Tuning a nanobody against a ribonuclease P protein

Target, the ribonuclease P protein component from a Poribacteria bacterium: MGSSGSSDFDSRDFNMAHKVHPDRLTQRWEFQRGYKKGKKYWNRHLVIYVFKQSLYSTRLGITVSKKIGNSVKRNRLKRLIRESFRLSQQQICQGYDIIAVGRSAAVGVKCQQIQASFLQLLQRAKVCRSK

Starting binder, a 118-residue nanobody: QVQLQESGGGLVQAGGSLRLSCAASGSTFSIRMMGWYRQAPGKEREFVAAIDDDGNTDYADSVKGRFTISRDNAKNTVYLQMNSLKPEDTAVYYCAVLDFLIMEADYWGQGTQVTVSS

Modelled complex:
């Protein structure tokens, strides 16, 4: 039987190791821990809770209350916050859980303003330190 | 239910100072953040300053360096020290209690008038 030169299996491991969405909080207790034990930073648009977990890459959870808008407005704001995290990734230290909470003043705000607000809070929280 | 009572407003000449107070009463055990907003005639209500239960503060750019918010937790009272007042500071000033988790205003005071003459 002929040997197979099928190394067509891409080294999916190096691709897969980066795409398992390890950057998202998924469980209720993780959110509760962030709210109760995390350090709070806030501005006009956002609140963030920053908890040092030191076990995983830095992860993002997002909360947008029904008090600030309908599902369309809330989902848009969630998308803007998630994009702001993605764009800031080069500056973000690993080992933190970050919960971002949208405030009513963030509804209808342009992407660039949300991104600037998010980065401001990351800098105040010193989440950009490499150690 | 929370009740907010502002005081300290009035008429003052430009360059002068005023100190506003806001006392909270009622179900105050859950108050974690309070702030000041203002509304000039024909304008929308705008943020002025806020303080949380850890003493962290934030200010609108237009008042930074001139206004100071402070808090006396024992009295459930917040203060706004307004220095170097300008005619543009003329407004009704409102005290507010903000929700702890999302930091949105839940309760408002009745407002106190501040008038700064040239």

The site was a basic patch with exposed aromatic and aliphatic side chains. In the starting model, the binder's CDR1 and CDR2 met a target strand carrying K40 and W42. CDR3 lay across the target's Y35, V47, Y49 and V101, with its acidic residues reaching the target's K67 and R103.

All structures and binding effects here were computed by a model, and none was measured. Numbering is sequential along each chain and follows no antibody scheme. Every mutation was in the binder, and each mutant was built on the running best and compared with it.

The first mutant was M103->N, and predicted affinity worsened. In CDR3, the methionine had nestled among the target's K40, W42, V47 and R103, with its backbone hydrogen-bonded to R103. The mutant could not be placed confidently, but a short, polar asparagine is probably a poor filler for such a greasy space.

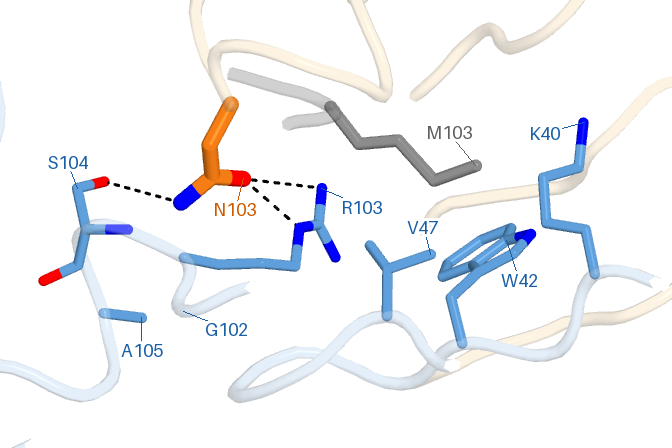
M103->N, with the old side chain gray, the new one orange and target residues, including K40, W42, V47 and R103, blue. The close-ups each come from a single predicted structure, whose polar contacts are dashed; the text follows the consensus of the predictions, so the two can differ.

In comparison to the running best, the binder carrying N56->H + I102->F showed a predicted gain in affinity. In CDR2, N56 had only grazed the target's W42, whereas histidine packed against it and hydrogen-bonded to both its backbone and the target's R124. In CDR3, I102 had touched the target's S65, K67 and V101. Phenylalanine gave up K67, reached T63 and V64, and made a backbone hydrogen bond to the target's R103. The binder's D52 lost its salt bridge to the target's K40. Either mutation could have driven the gain, and both were carried forward.

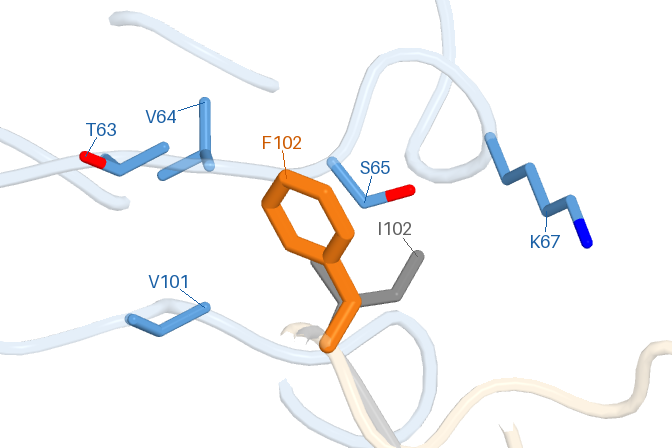
I102->F beside target residues T63, V64, S65, K67 and V101.

For H56->Y + Y59->D, computed affinity came out about level. Tyrosine at 56 still lay against the target's W42 but lacked the histidine's hydrogen bonds. Position 59 hardly reached the target's R44 with either residue. Elsewhere, the binder's D54 gained a salt bridge to the target's K40, and the binder's F100 picked up W42 and V47. CDR3 also lost its backbone bonds to the target's Y49 and its packing on Y35. These changes may have cancelled out, and the running best stayed.

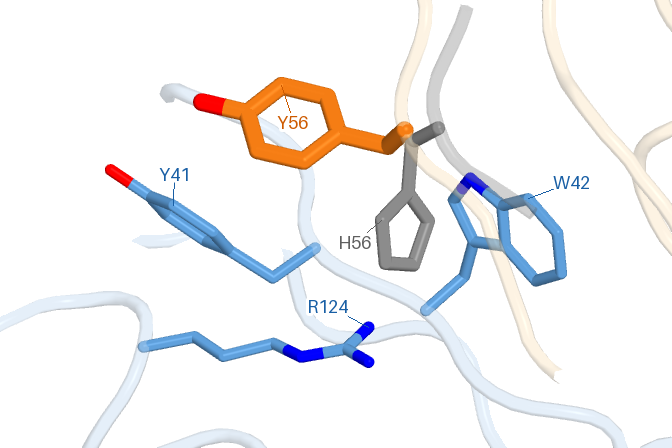
H56->Y beside target residues Y41, W42 and R124.

Swapping in T57->Y + F100->I left a much weaker binder in the prediction. T57 in CDR2 had only brushed the target's W42, while F100 in CDR3 had leaned on the target's K40 and bonded to Y49 through its backbone. No reliable pose emerged. A bulky tyrosine could crowd CDR2, or a β-branched isoleucine could strain CDR3, but the pair did not separate these possibilities.

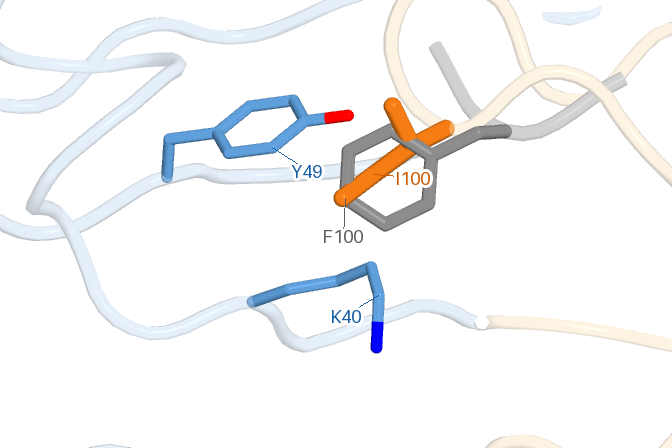
F100->I beside target residues K40 and Y49.

With F102->P, the modelled association deteriorated sharply. The phenylalanine had covered the target's T63, V64, S65 and V101, with a backbone hydrogen bond to R103. The proline version had no trustworthy pose. Proline removes the aromatic ring and the backbone NH and restricts the loop's shape, any of which could have hurt.

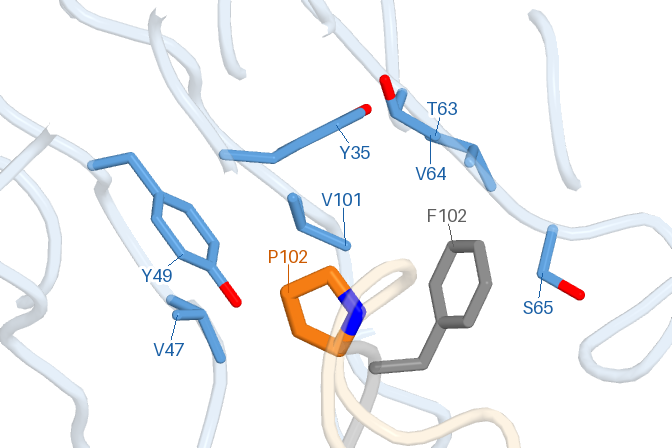
F102->P with nearby target residues, including Y35, T63, V64, S65 and V101.

A105->W likely made the binder much looser than the running best, going by the prediction. This CDR3 alanine had contributed a backbone hydrogen bond to the target's K67. The model could not settle on a pose for the mutant. My inference is that the large indole disturbed the loop shape that presented that backbone.

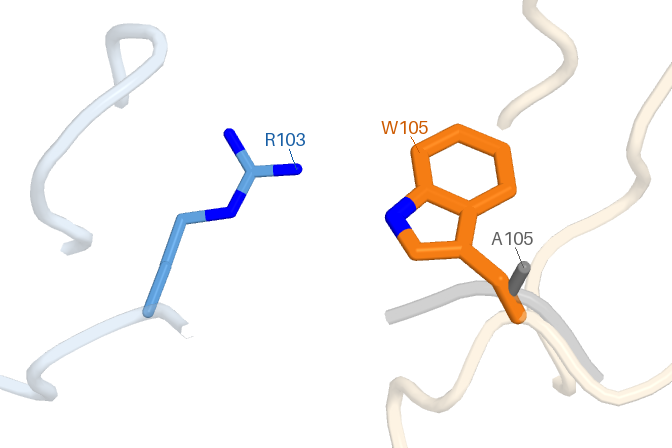
A105->W laid onto the earlier design's pose, with the target's R103.

Next came R32->K, and predicted affinity dropped. R32 in CDR1 had sat near the target's K40, a pairing of like charges that lysine would not relieve. There was no dependable pose for the mutant, and the old contacts did not explain why arginine did better.

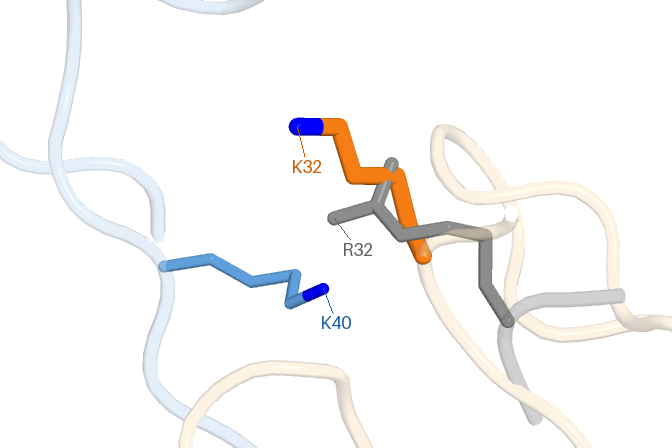
R32->K beside the target's K40.

Against the running best, the binder carrying A105->R showed a loss of predicted affinity. Again the alanine's backbone bond to the target's K67 was at stake, and again the placement was uncertain. Extra positive charge is a poor match for a basic site, but since neutral tryptophan did worse, size or loop shape is the more plausible shared cause.

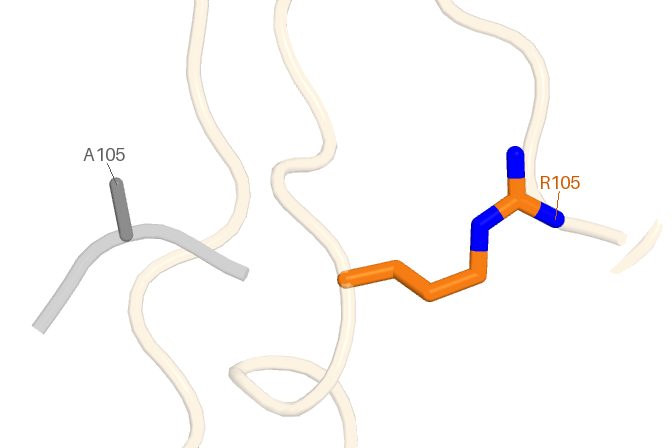
A105->R laid onto the earlier design's pose, with no target residue close enough to be drawn.

For H56->Y alone, computed affinity went down, and no convincing pose was found. The histidine had packed on the target's W42 and hydrogen-bonded to the W42 backbone and R124. Tyrosine keeps a ring but puts its polar group farther out, probably missing those partners. The earlier level result suggests that Y59->D offset this cost, though it showed no direct contact that would account for that.

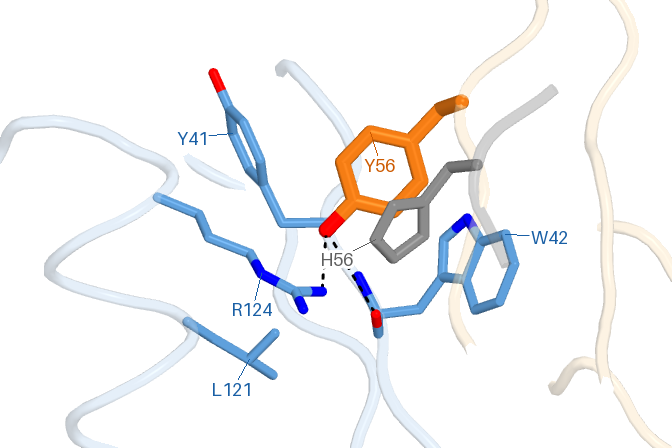
H56->Y beside target residues Y41, W42, L121 and R124.

Putting in D58->V + E104->Y gave a far weaker predicted binder. D58 in CDR2 had rested against the target's W42 and N43 and held R44 by a salt bridge and a hydrogen bond to its backbone. E104 in CDR3 had packed along the target's K67, R103 and S104, hydrogen-bonding to the serine's side chain and backbone. The mutant's pose was unresolved. Removing two well-connected acids from a basic site plausibly explains the drop, though their shares are unknown.

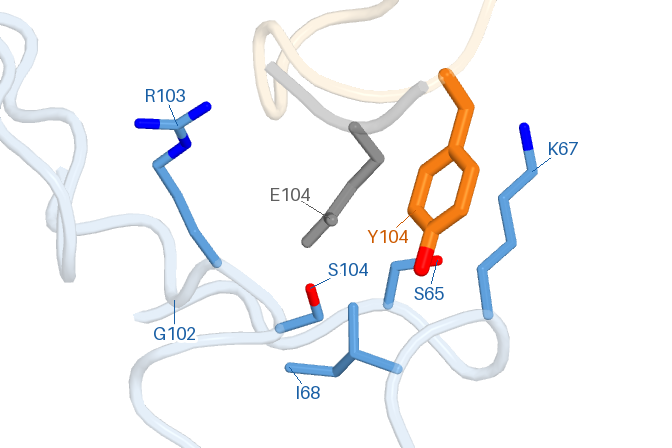
E104->Y with nearby target residues, including K67, I68, R103 and S104.

With D52->F + L101->V, the association seemed to weaken in the model. D52 in CDR2 had packed on and hydrogen-bonded to the target's W42, whereas phenylalanine merely skimmed K40. The binder's M33 and A50 also came away from W42. In CDR3, valine kept the leucine's contact with the target's Y35 and its backbone bond to Y49, but traded packing on Y49 for the target's V101. The binder's F100 gained a backbone bond to the target's K40. I suspect the loosened hold on W42, although neither mutation was tested alone.

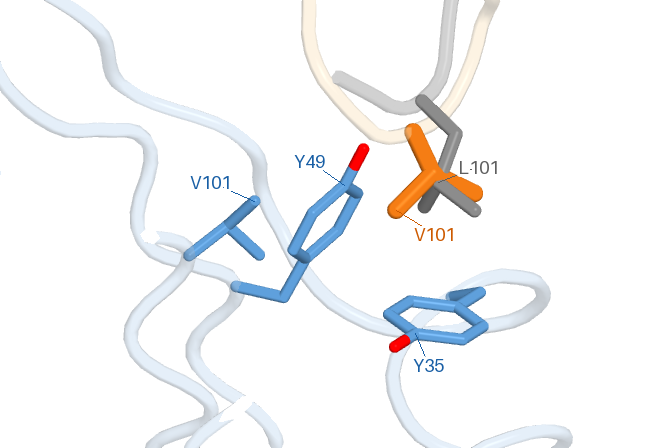
L101->V beside target residues Y35, Y49 and V101.

M103->Y likely loosened binding relative to the running best, according to the model. Tyrosine kept the methionine's contacts with the target's K40, W42 and V47 and the backbone bond to R103, but no longer packed on R103. The binder's D52, D53 and D54 all gained salt bridges to the target's K40 without rescuing the result. Taken with the asparagine mutant, this suggests that the space suits a flexible, nonpolar chain.

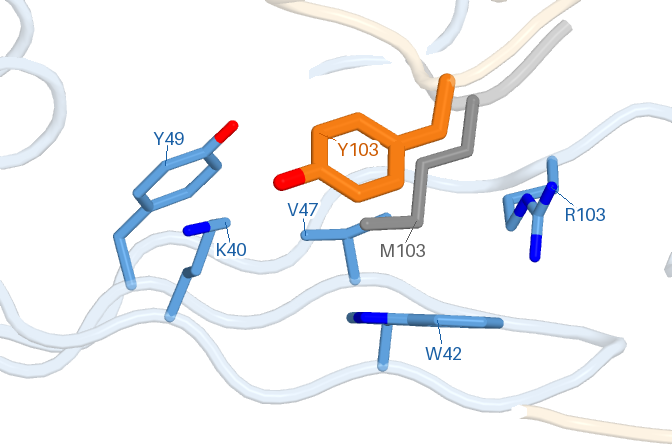
M103->Y among target residues K40, W42, V47, Y49 and R103.

Then came D58->T, and predicted affinity worsened. Threonine still touched the target's W42 but lost the aspartate's contact with N43 and its salt bridge and hydrogen bond to R44. The pose shifted, with the binder's M33 leaving the target's W42 and the binder's F100 gaining a backbone bond to K40. This single mutation supports the idea that the carboxylate anchored CDR2 to the target's R44.

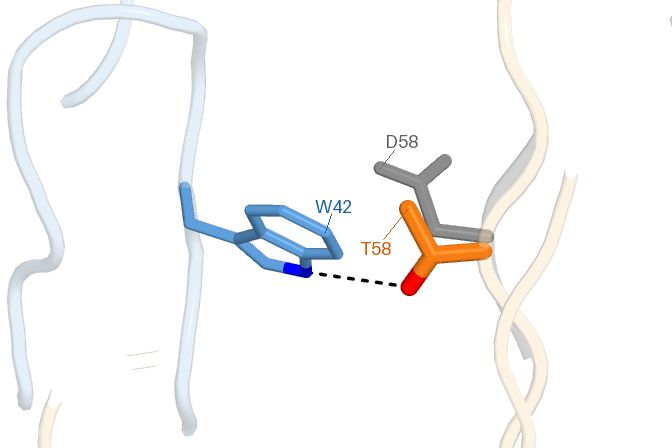
D58->T beside the target's W42, with the old binder laid onto the new pose.

Compared with the running best, the binder carrying F100->Q showed a large predicted gain in affinity, and it became the running best. Phenylalanine had packed on the target's K40, with a backbone bond to Y49. Glutamine dropped that packing and made backbone hydrogen bonds to both residues. A slimmer, polar side chain may have let CDR3 settle better beside the lysine. The K40 bond cannot be the whole explanation, since it had also appeared in mutants that fared worse.

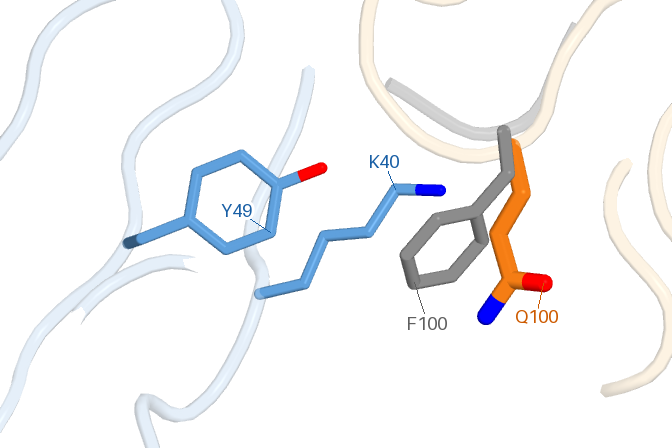
F100->Q beside target residues K40 and Y49.

For I51->D, computed affinity went up, and this mutation was also carried forward. Both residues made only marginal contact with the target's W42, so the contacts did not explain the gain. Added negative charge might suit the basic target, or CDR2 might have adjusted its shape. Position 51 often points into a nanobody's core, so I would want to check folding.

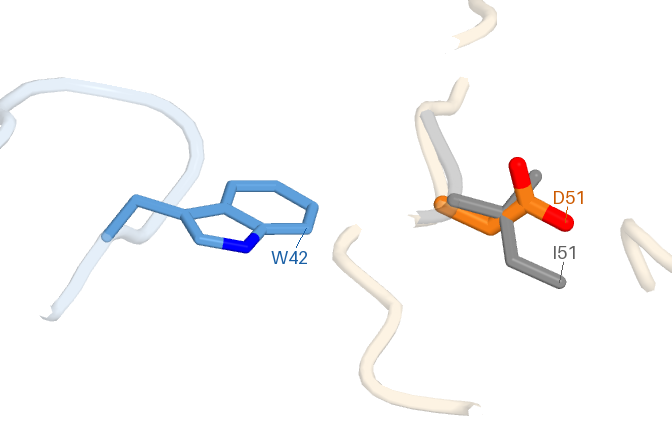
I51->D beside the target's W42.

Swapping in F102->I, the starting residue, left a much weaker predicted binder. In the running best, the phenylalanine now spanned the target's Y35, T63 and V101, while isoleucine reached only V101. This isolated position 102 and suggested that hydrophobicity alone was not enough without the ring's reach.

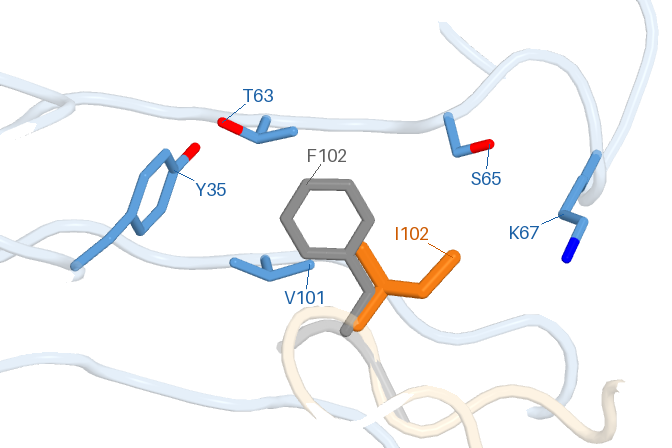
F102->I beside target residues Y35, T63, S65, K67 and V101.

With F102->G, the modelled association fell off steeply, and no credible pose remained. Glycine left no side chain to cover the target's Y35, T63 and V101, and it probably made the loop floppier too. Like proline and isoleucine, it pointed to a need for the broad ring.

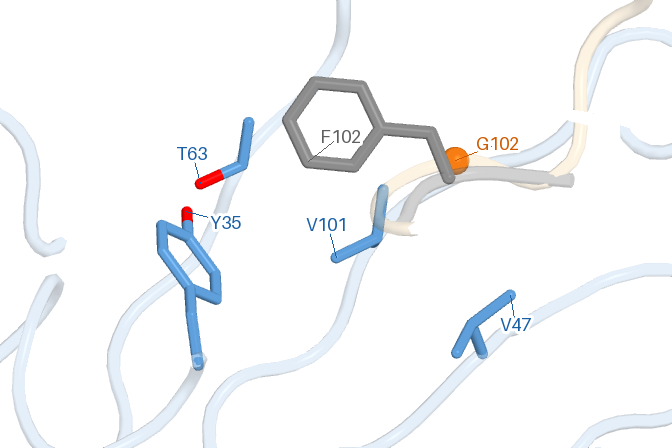
F102->G beside target residues Y35, V47, T63 and V101.

The best design overall carried I51->D + N56->H + F100->Q + I102->F. It was predicted to bind far better than the start, with a confidently modelled interface.

Final sequence: QVQLQESGGGLVQAGGSLRLSCAASGSTFSIRMMGWYRQAPGKEREFVAADDDDGHTDYADSVKGRFTISRDNAKNTVYLQMNSLKPEDTAVYYCAVLDQLFMEADYWGQGTQVTVSS

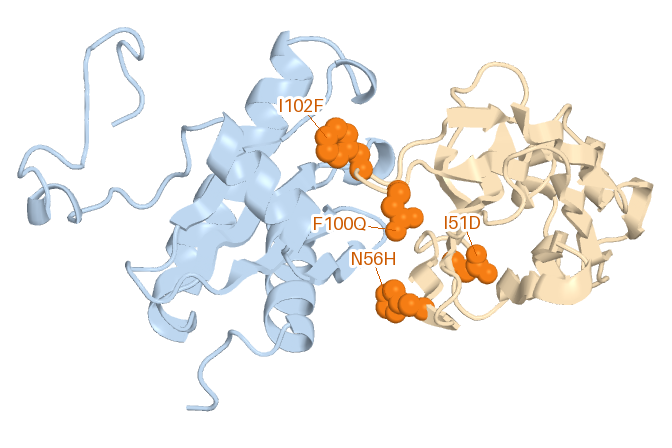
The whole final complex, with the target pale blue, the binder pale orange and the side chains that differ from the start shown as orange spheres.

For this target, the predictions favor a CDR3 that combines nonpolar packing with backbone hydrogen bonds. That means an aromatic ring at binder position 102 over the target's Y35, T63 and V101, and a flexible methionine at 103 among the target's K40, W42, V47 and R103. Around them, they favor glutamine at 100 beside the target's K40 and a small residue at 105, whose backbone bonds to K67. The binder's L101 held the target's Y35 and Y49, though it was never varied alone.

In CDR2, the predictions favor histidine at 56, bridging the target's W42 and R124, and aspartate at 58, paired with the target's R44. Aspartate at 51 was also favored, for unclear reasons. Other binder acids look worth keeping on less direct evidence: D52 at the target's W42, D61 at R44, E104 at S104 and D106 at K67.

The predictions argue against losing the ring at 102, putting asparagine or tyrosine at 103, adding bulk at 105, or giving up the polar contacts at 56 and 58. Extra salt bridges to the target's K40 did not by themselves bring a predicted gain.